Student: The target is ribosomal RNA large subunit methyltransferase H from Rhodobacterales.

Target sequence: MKISIIAVGRISNSFESDLVNRYFNRFNKINKLIGLSQLQIIEVDDKKYKTKQQQAKKILEIIKTETKIVIFDQKGKSISSENFTKYLINQRDSGVKKLVFIIGGAFGLCRSLYKESNEIFSLGKMIWPHFLVRVMVTEQIYRSASIILGNPYHKN

Starting binder: MSEMDELIYAFYALLDYVDARADSVIVKSPEFQNKVYELVYYYFLVVLADEDEFEYYAKKLRKLIKELAEMLGVEDNEDFKDVFKRS

Predicted complex (target, then binder):
């Protein structure tokens, strides 16, 4: 199963971009052990695509047909690391070829993308800065890979 | 249970307490929210740390867990028993 993150906004030279890259690299060392392709992270530049409608059009052009679409948004279903891991296993084992996680910028996502989504997940009830959400999602993907392998990174 | 495992457990337990109190005045305050953001950044650093960095980041993370647990009035909860013994 191929996994991608599509995120609105470019992380300039920042602490968050370093963290994302470090977790991205950790996942891409173990992805084959759990039957997943290398993670791809695709940025949609909100300085080039200035409206939510333009951003949504670009995102849908990147997303081919027969792709499972998951949005991370505060109003989504709150999901634990264990349940997110079960979700990944179920999508892989059910024959999903492509799974994409969409993360909005500072102003959120166009409503049309929610209509195209299969799932909407939440990282809890707190309002997170959008750059922090990208780190959290990337780390959660790595954390789920560790759970699948039975690694001590996540126990309980 | 390793020190890493204890820190991860306490971190997620603390976030569960934060979520349970999401409507409270304390959790809604910018001061509390900024401290949680700092907590999450040190959590990421602890997980990524090499042998030379781990003790420094773990100490910072443990201190933040304790401070936030005290602000919520949950510092004596069993969920933090092991992590606070190392400080």
């Amino acid at each position: 199963m191929k996994i991608s993150i599509i995120a609105v906004g470019r992380i300039s030279n920042s602490f968050e971009s370093d963290l994302v890259n470090r977790y991205f690299n950790r996942f891409n060392k173990i992805n084959k052990l759990i039957g997943l392709s290398q993670l791809q992270i695709i940025e949609v530049d909100d300085k080039k695509y200035k409206t939510k409608q333009q951003q949504a059009k670009k995102i849908l052009e990147i997303i081919k047909t027969e792709t499972k679409i998951v949005i991370f948004d505060q109003k989504g279903k709150s999901i634990s690391s264990e349940n997110f891991t079960k979700y990944l296993i179920n999508q892989r084992d059910s024959g999903v070829k492509k799974l994409v996680f969409i993360i909005g910028g500072a102003f959120g996502l166009c409503r049309s993308l929610y209509k195209e989504s299969n799932e909407i997940f939440s990282l809890g009830k707190m309002i997170w800065p959008h750059f922090l959400v990208r780190v959290m999602v990337t780390e959660q993907i790595y954390r789920s890979a560790s759970i699948i392998l039975g690694n001590p990174y996540h126990k309980n | 249970m390793s020190e890493m495992d204890e820190l991860i457990y306490a971190f997620y337990a603390l976030l569960d307490y934060v979520d349970a109190r999401a409507d409270s005045v304390i959790v809604k305050s910018p001061e509390f929210q900024n401290k949680v953001y700092e907590l999450v950044y040190y959590y990421f650093l602890v997980v990524l740390a090499d042998e030379d960095e781990f003790e420094y980041y773990a100490k910072k993370l443990r201190k933040l867990i304790k401070e936030l647990a005290e602000m919520l009035g949950v510092e004596d909860n069993e969920d933090f028993k092991d992590v606070f013994k190392r400080s």

Tutor: All the structures and binding effects we discuss are computed predictions, not measurements.

Student: What does the first round, M4→R + F11→Y, do to the binder?

Tutor: Predicted affinity rises, and this becomes the incumbent. Both positions lie in helix 1 and make no lasting contact with the target before or after, so the contacts don't explain the gain.

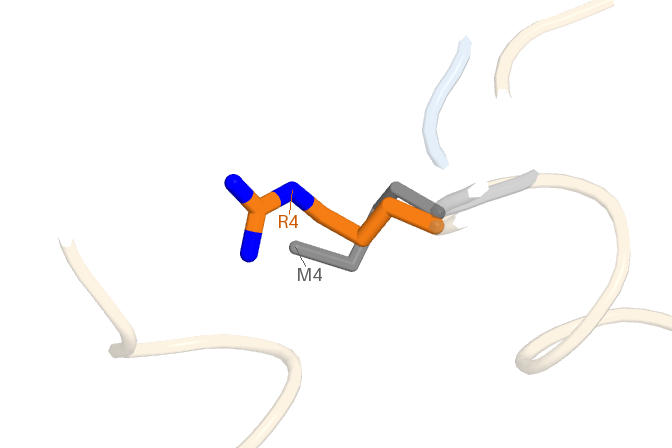
M4→R has no target residue near enough to draw; close-ups show old side chains gray, new ones orange and target residues blue. The close-ups each come from a single predicted structure, whose polar contacts are dashed; the text goes by what most predictions agree on, which may be fewer bonds.

Student: What about D19→N + F44→I?

Tutor: That is a poorer predicted binder, so the incumbent stays. In helix 1, N19 keeps aspartate's hydrogen bond to the target's K125 backbone. In helix 2, I44 still meets target L19, Y23, V135 and E139, but loses L132, M136 and the backbone hydrogen bond to Y23. Branching next to the backbone may fit poorly here, though the lost charge at 19 could also matter.

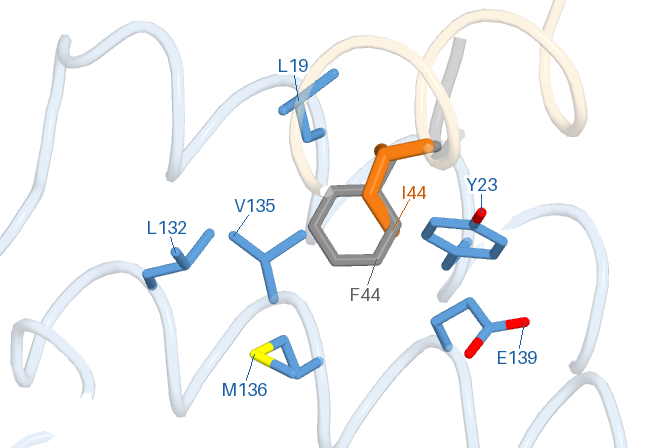
F44→I among target L19, Y23, L132, V135, M136 and E139.

Student: And D19→S + L48→Q?

Tutor: A large predicted loss, with no reliable binding arrangement. The incumbent's L48, in helix 2, rests against target R22, Y23 and R26. Polar glutamine may suit their ring and carbon stems less well, and serine may be too short to reach the target's K125 backbone.

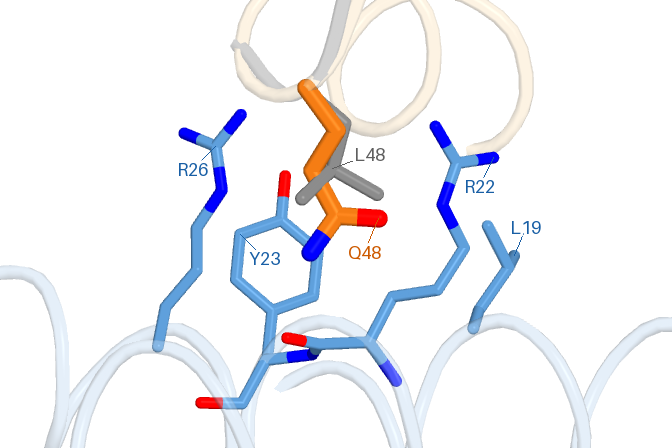
L48→Q, laid onto the earlier pose, beside target R22, Y23 and R26.

Student: How does I8→M + Y37→L fare?

Tutor: Predicted affinity falls sharply. Binder Y37 in helix 2 lies against target M126, W128, P129 and L132 and hydrogen-bonds to the I127 backbone. Leucine has no hydroxyl and keeps only W128 and P129. In helix 1, M8 gives up isoleucine's contact with target Y153 and merely grazes R143, so either replacement could be responsible.

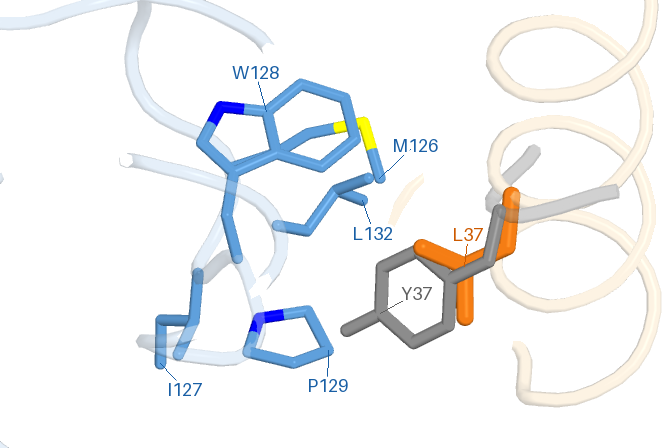
Y37→L beside target M126, I127, W128, P129 and L132.

Student: Next is Y12→F + L48→E.

Tutor: It is a much poorer predicted binder. E48 forms salt bridges with target R22 and R26 and a hydrogen bond to Y23, but loses leucine's packing against Y23 and R26. In helix 1, F12 only brushes target R143, where tyrosine sat snugly. Exposed salt bridges compete with water and may not repay lost nonpolar contact.

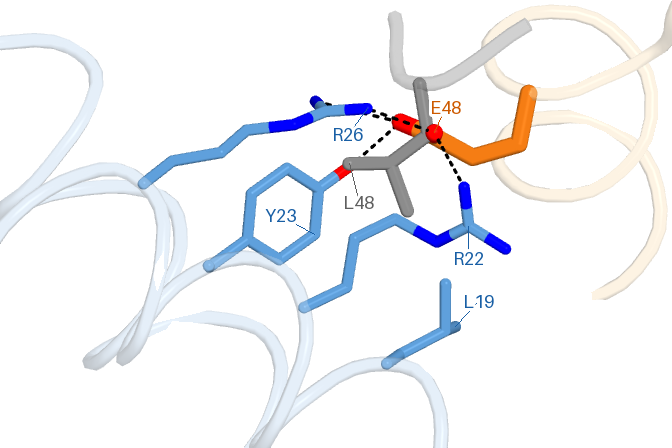
L48→E with target L19, R22, Y23 and R26.

Student: What happens with A22→D + L48→V?

Tutor: The predicted loss is large. Binder D22, in a loop, touches target K125 as alanine did, without forming a salt bridge. V48 still meets target R22, Y23 and R26, but its backbone hydrogen bond moves from R26 to R22. Binder V40 and F44 also lose target L132, suggesting that helix 2 sits differently.

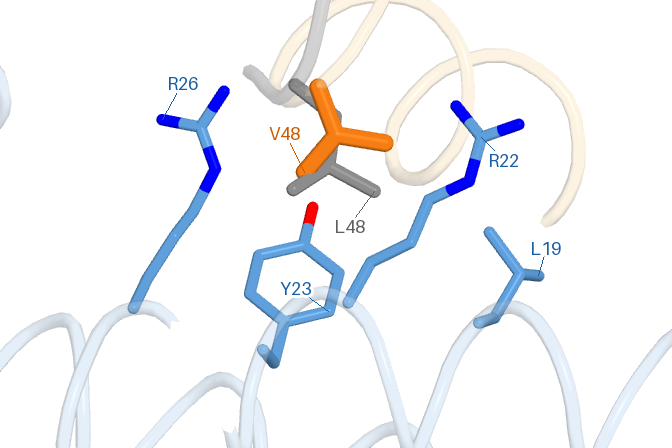
L48→V next to target R22, Y23 and R26.

Student: And Y9→W + A22→R?

Tutor: Predicted affinity drops steeply, and the model cannot place the binder with confidence. The incumbent's Y9, in helix 1, touches target K155, and its A22 touches target K125. Arginine beside that lysine might be repelled, or tryptophan might be too bulky, but both are guesses.

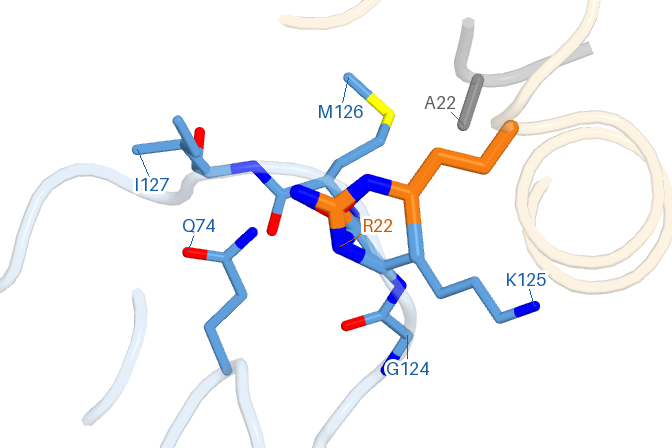
A22→R near target G124, K125 and M126.

Student: What does Y12→T + V47→I give?

Tutor: A predicted loss. In helix 2, I47 keeps valine's contacts with target Y23 and Y153 and its backbone hydrogen bond to R26. The shorter T12 hardly reaches target R143, and binder Y43 loses its packing against target E139. Losing the ring at 12 is a plausible cause, though it isn't isolated.

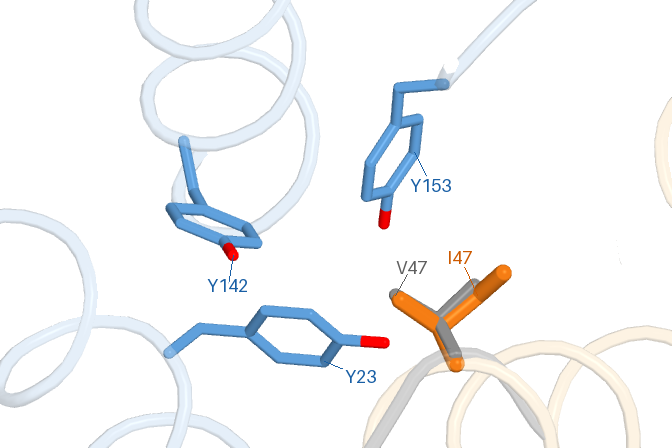
V47→I with target Y23, Y142 and Y153.

Student: How about Q33→M + Y41→F, both in helix 2?

Tutor: This is a poorer predicted binder. Without its hydroxyl, F41 cannot hydrogen-bond to target E16, and it also loses F15 while keeping L19 and L132. M33 touches target M126 as glutamine did, but binder V36 and Y37 lose that methionine. Either change could outweigh any benefit of a more nonpolar surface.

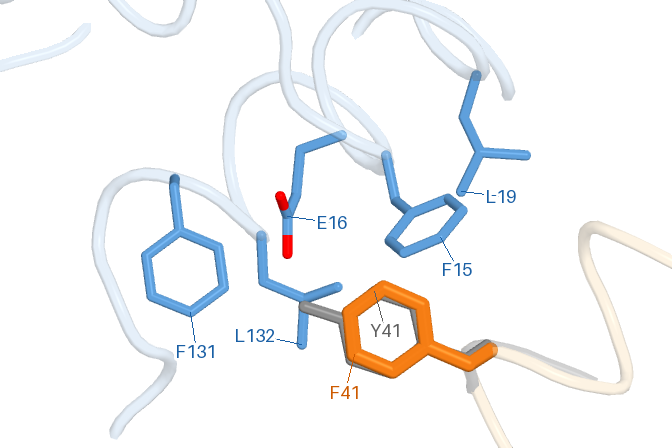
Y41→F beside target F15, E16, L19 and L132.

Student: Then V40→T + V47→H?

Tutor: Predicted affinity is about unchanged, and the incumbent stays. T40, in helix 2, resembles valine in shape and keeps target W128 and L132. H47 gives up target Y153 and the backbone bond to R26, but hydrogen-bonds to Y23 and reaches E139 and Y142. The trades may roughly cancel.

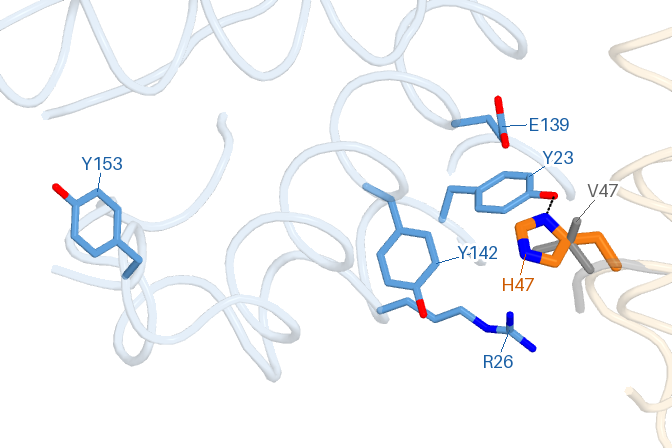
V47→H among target Y23, R26, E139, Y142 and Y153.

Student: What comes of L48→A + E53→L?

Tutor: Predicted affinity falls a long way. Little A48 retains only target R22, leaving Y23 and R26, and binder Y43 loses hold of target E139. Position 53 in helix 3 goes from skimming target R22 to no stable contact. The lost bulk at 48 seems the likelier cause.

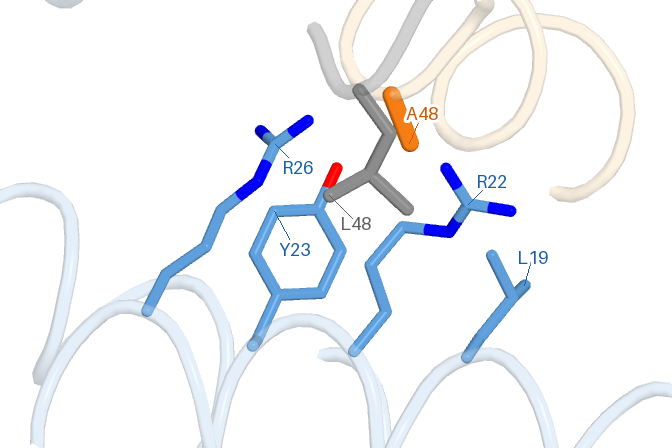
L48→A facing target R22, Y23 and R26.

Student: And Y9→S + Y43→F?

Tutor: The pair brings a predicted loss. F43, in helix 2, still lies against target E139 but lacks the hydroxyl that hydrogen-bonded to its carboxylate. S9 scarcely touches target K155, which tyrosine leaned on. Both remove an interaction, so the blame can't be divided.

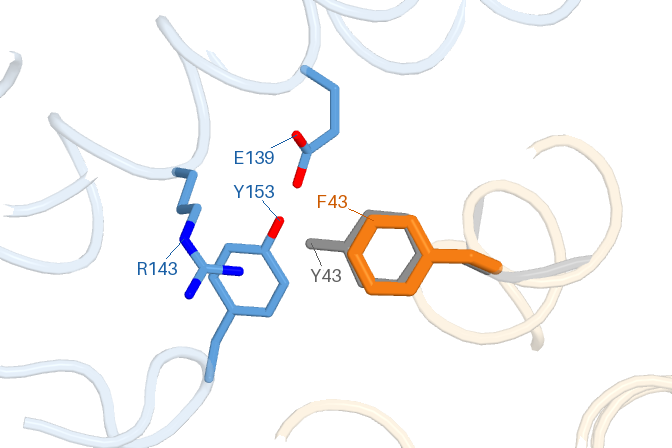
Y43→F near target E139, R143 and Y153.

Student: What about Y12→K + L48→F?

Tutor: That makes a far poorer predicted binder. K12 puts a positive charge beside target R143, which is probably repulsive. F48 keeps target R22, Y23 and R26 and adds L19, yet binder Y41 loses target E16 and binder D19 loses target G124. The larger ring may shift the binder.

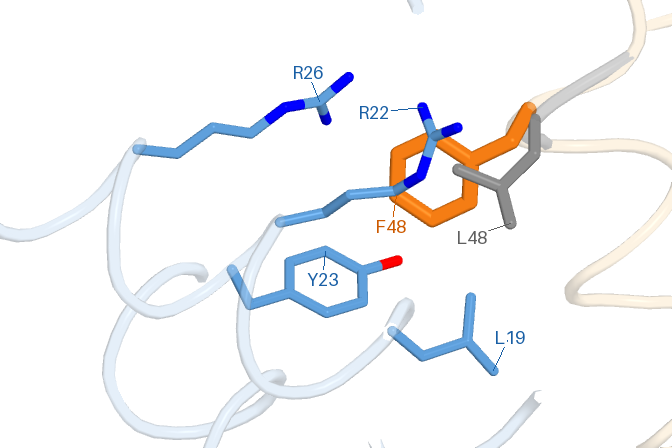
L48→F, with the old binder laid onto the new pose, beside target L19, R22, Y23 and R26.

Student: How does L48→I + D82→E do?

Tutor: Again the predicted loss is large. I48 keeps leucine's contacts, and position 82 in helix 4 has no persistent target contact either way. Binder V47 does lose its backbone hydrogen bond to target R26, but the contacts hardly explain so big a drop. Together with the earlier rounds, this suggests that leucine's exact shape matters at 48.

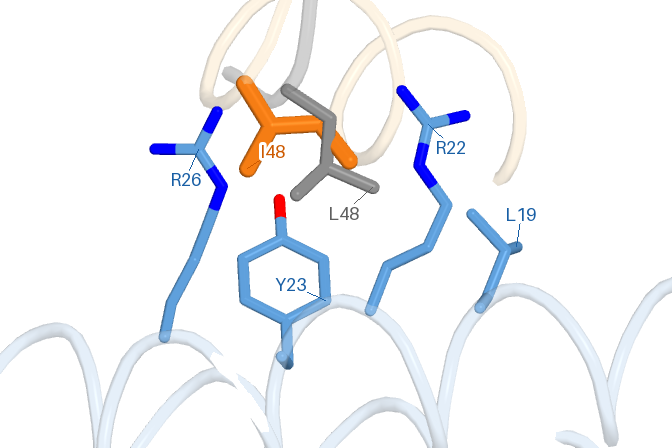
L48→I against target R22, Y23 and R26.

Student: And Y41→K + F44→W?

Tutor: Predicted affinity plunges, and no trustworthy pose emerges. Lysine could in principle pair with target E16, but it puts charge where tyrosine's ring covered nonpolar F15, L19 and L132. Tryptophan may also overfill the neighboring site between target L19, Y23 and V135.

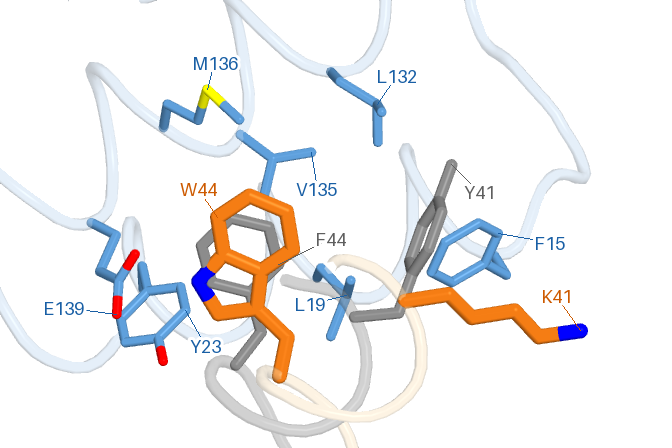
Y41→K + F44→W among target F15, L19, Y23, L132 and V135.

Student: What does D5→E + F44→L do?

Tutor: It yields a predicted gain and becomes the incumbent. In helix 1, D5 only grazed target P152 and Y153, while the longer E5 rests on H154 and hydrogen-bonds to it. L44 loses target L132 and M136, as isoleucine did, but keeps the backbone bond to Y23, along with packing on L19, Y23, V135 and E139. Binder V40 picks up target M136. Position 44 evidently needn't be aromatic, though neither replacement can take sole credit.

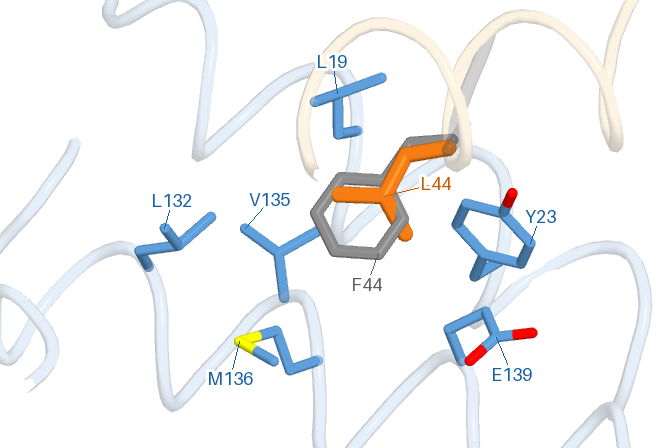
F44→L among target L19, Y23, L132, V135, M136 and E139.

Student: And L45→M + V47→S?

Tutor: It is a much poorer predicted binder than the new incumbent. M45, in helix 2, touches target F15 as leucine did. S47 hydrogen-bonds to target Y23 but loses Y153. Histidine also lost Y153 without a predicted penalty, but it reached other residues, so serine may be too small. Methionine's flexibility could contribute too.

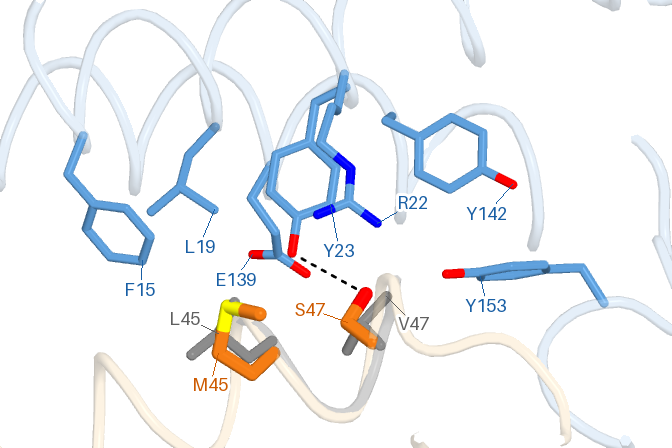
L45→M + V47→S near target F15, Y23 and Y153.

Student: Which design is best overall?

Tutor: The one carrying M4→R + D5→E + F11→Y + F44→L. It is a far better predicted binder than the start, with a confidently modelled interface. Here binder R4 also reaches target Y153, although it sits near the like charge of K155.

Final binder: MSEREELIYAYYALLDYVDARADSVIVKSPEFQNKVYELVYYYLLVVLADEDEFEYYAKKLRKLIKELAEMLGVEDNEDFKDVFKRS

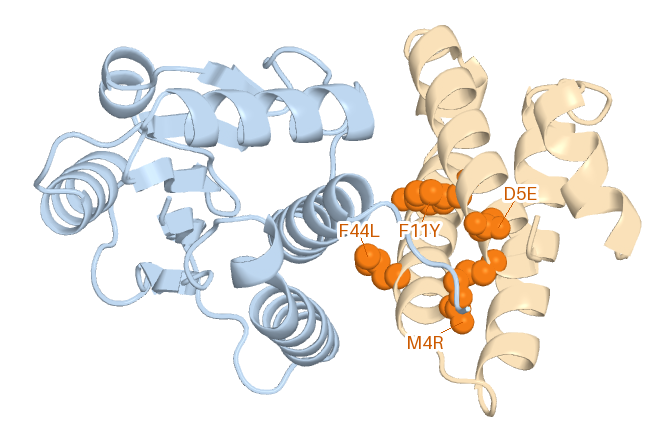
The final complex, with the target pale blue, the binder pale orange and side chains that differ from the start as orange spheres.

Student: So what does this target want from a binder?

Tutor: The predictions favor a largely nonpolar helix 2 face with well-placed hydroxyls, bearing in mind that every replacement came paired with another. Leucine is preferred at binder position 48, against target R22, Y23 and R26. Leucine or phenylalanine suits 44, while 40 accepts valine or threonine and 47 valine or histidine. Tyrosines at 37, 41 and 43 combine packing with hydrogen bonds to the target's I127 backbone, E16 and E139.

Beyond that helix, the predictions favor binder E5 by target H154, Y12 by target R143, D19 at the target's K125 backbone and a small A22. They argue against positive charge at 12, 22 or 41, removing those tyrosine hydroxyls, isoleucine or tryptophan at 44, serine at 47, and even conservative replacements of L48.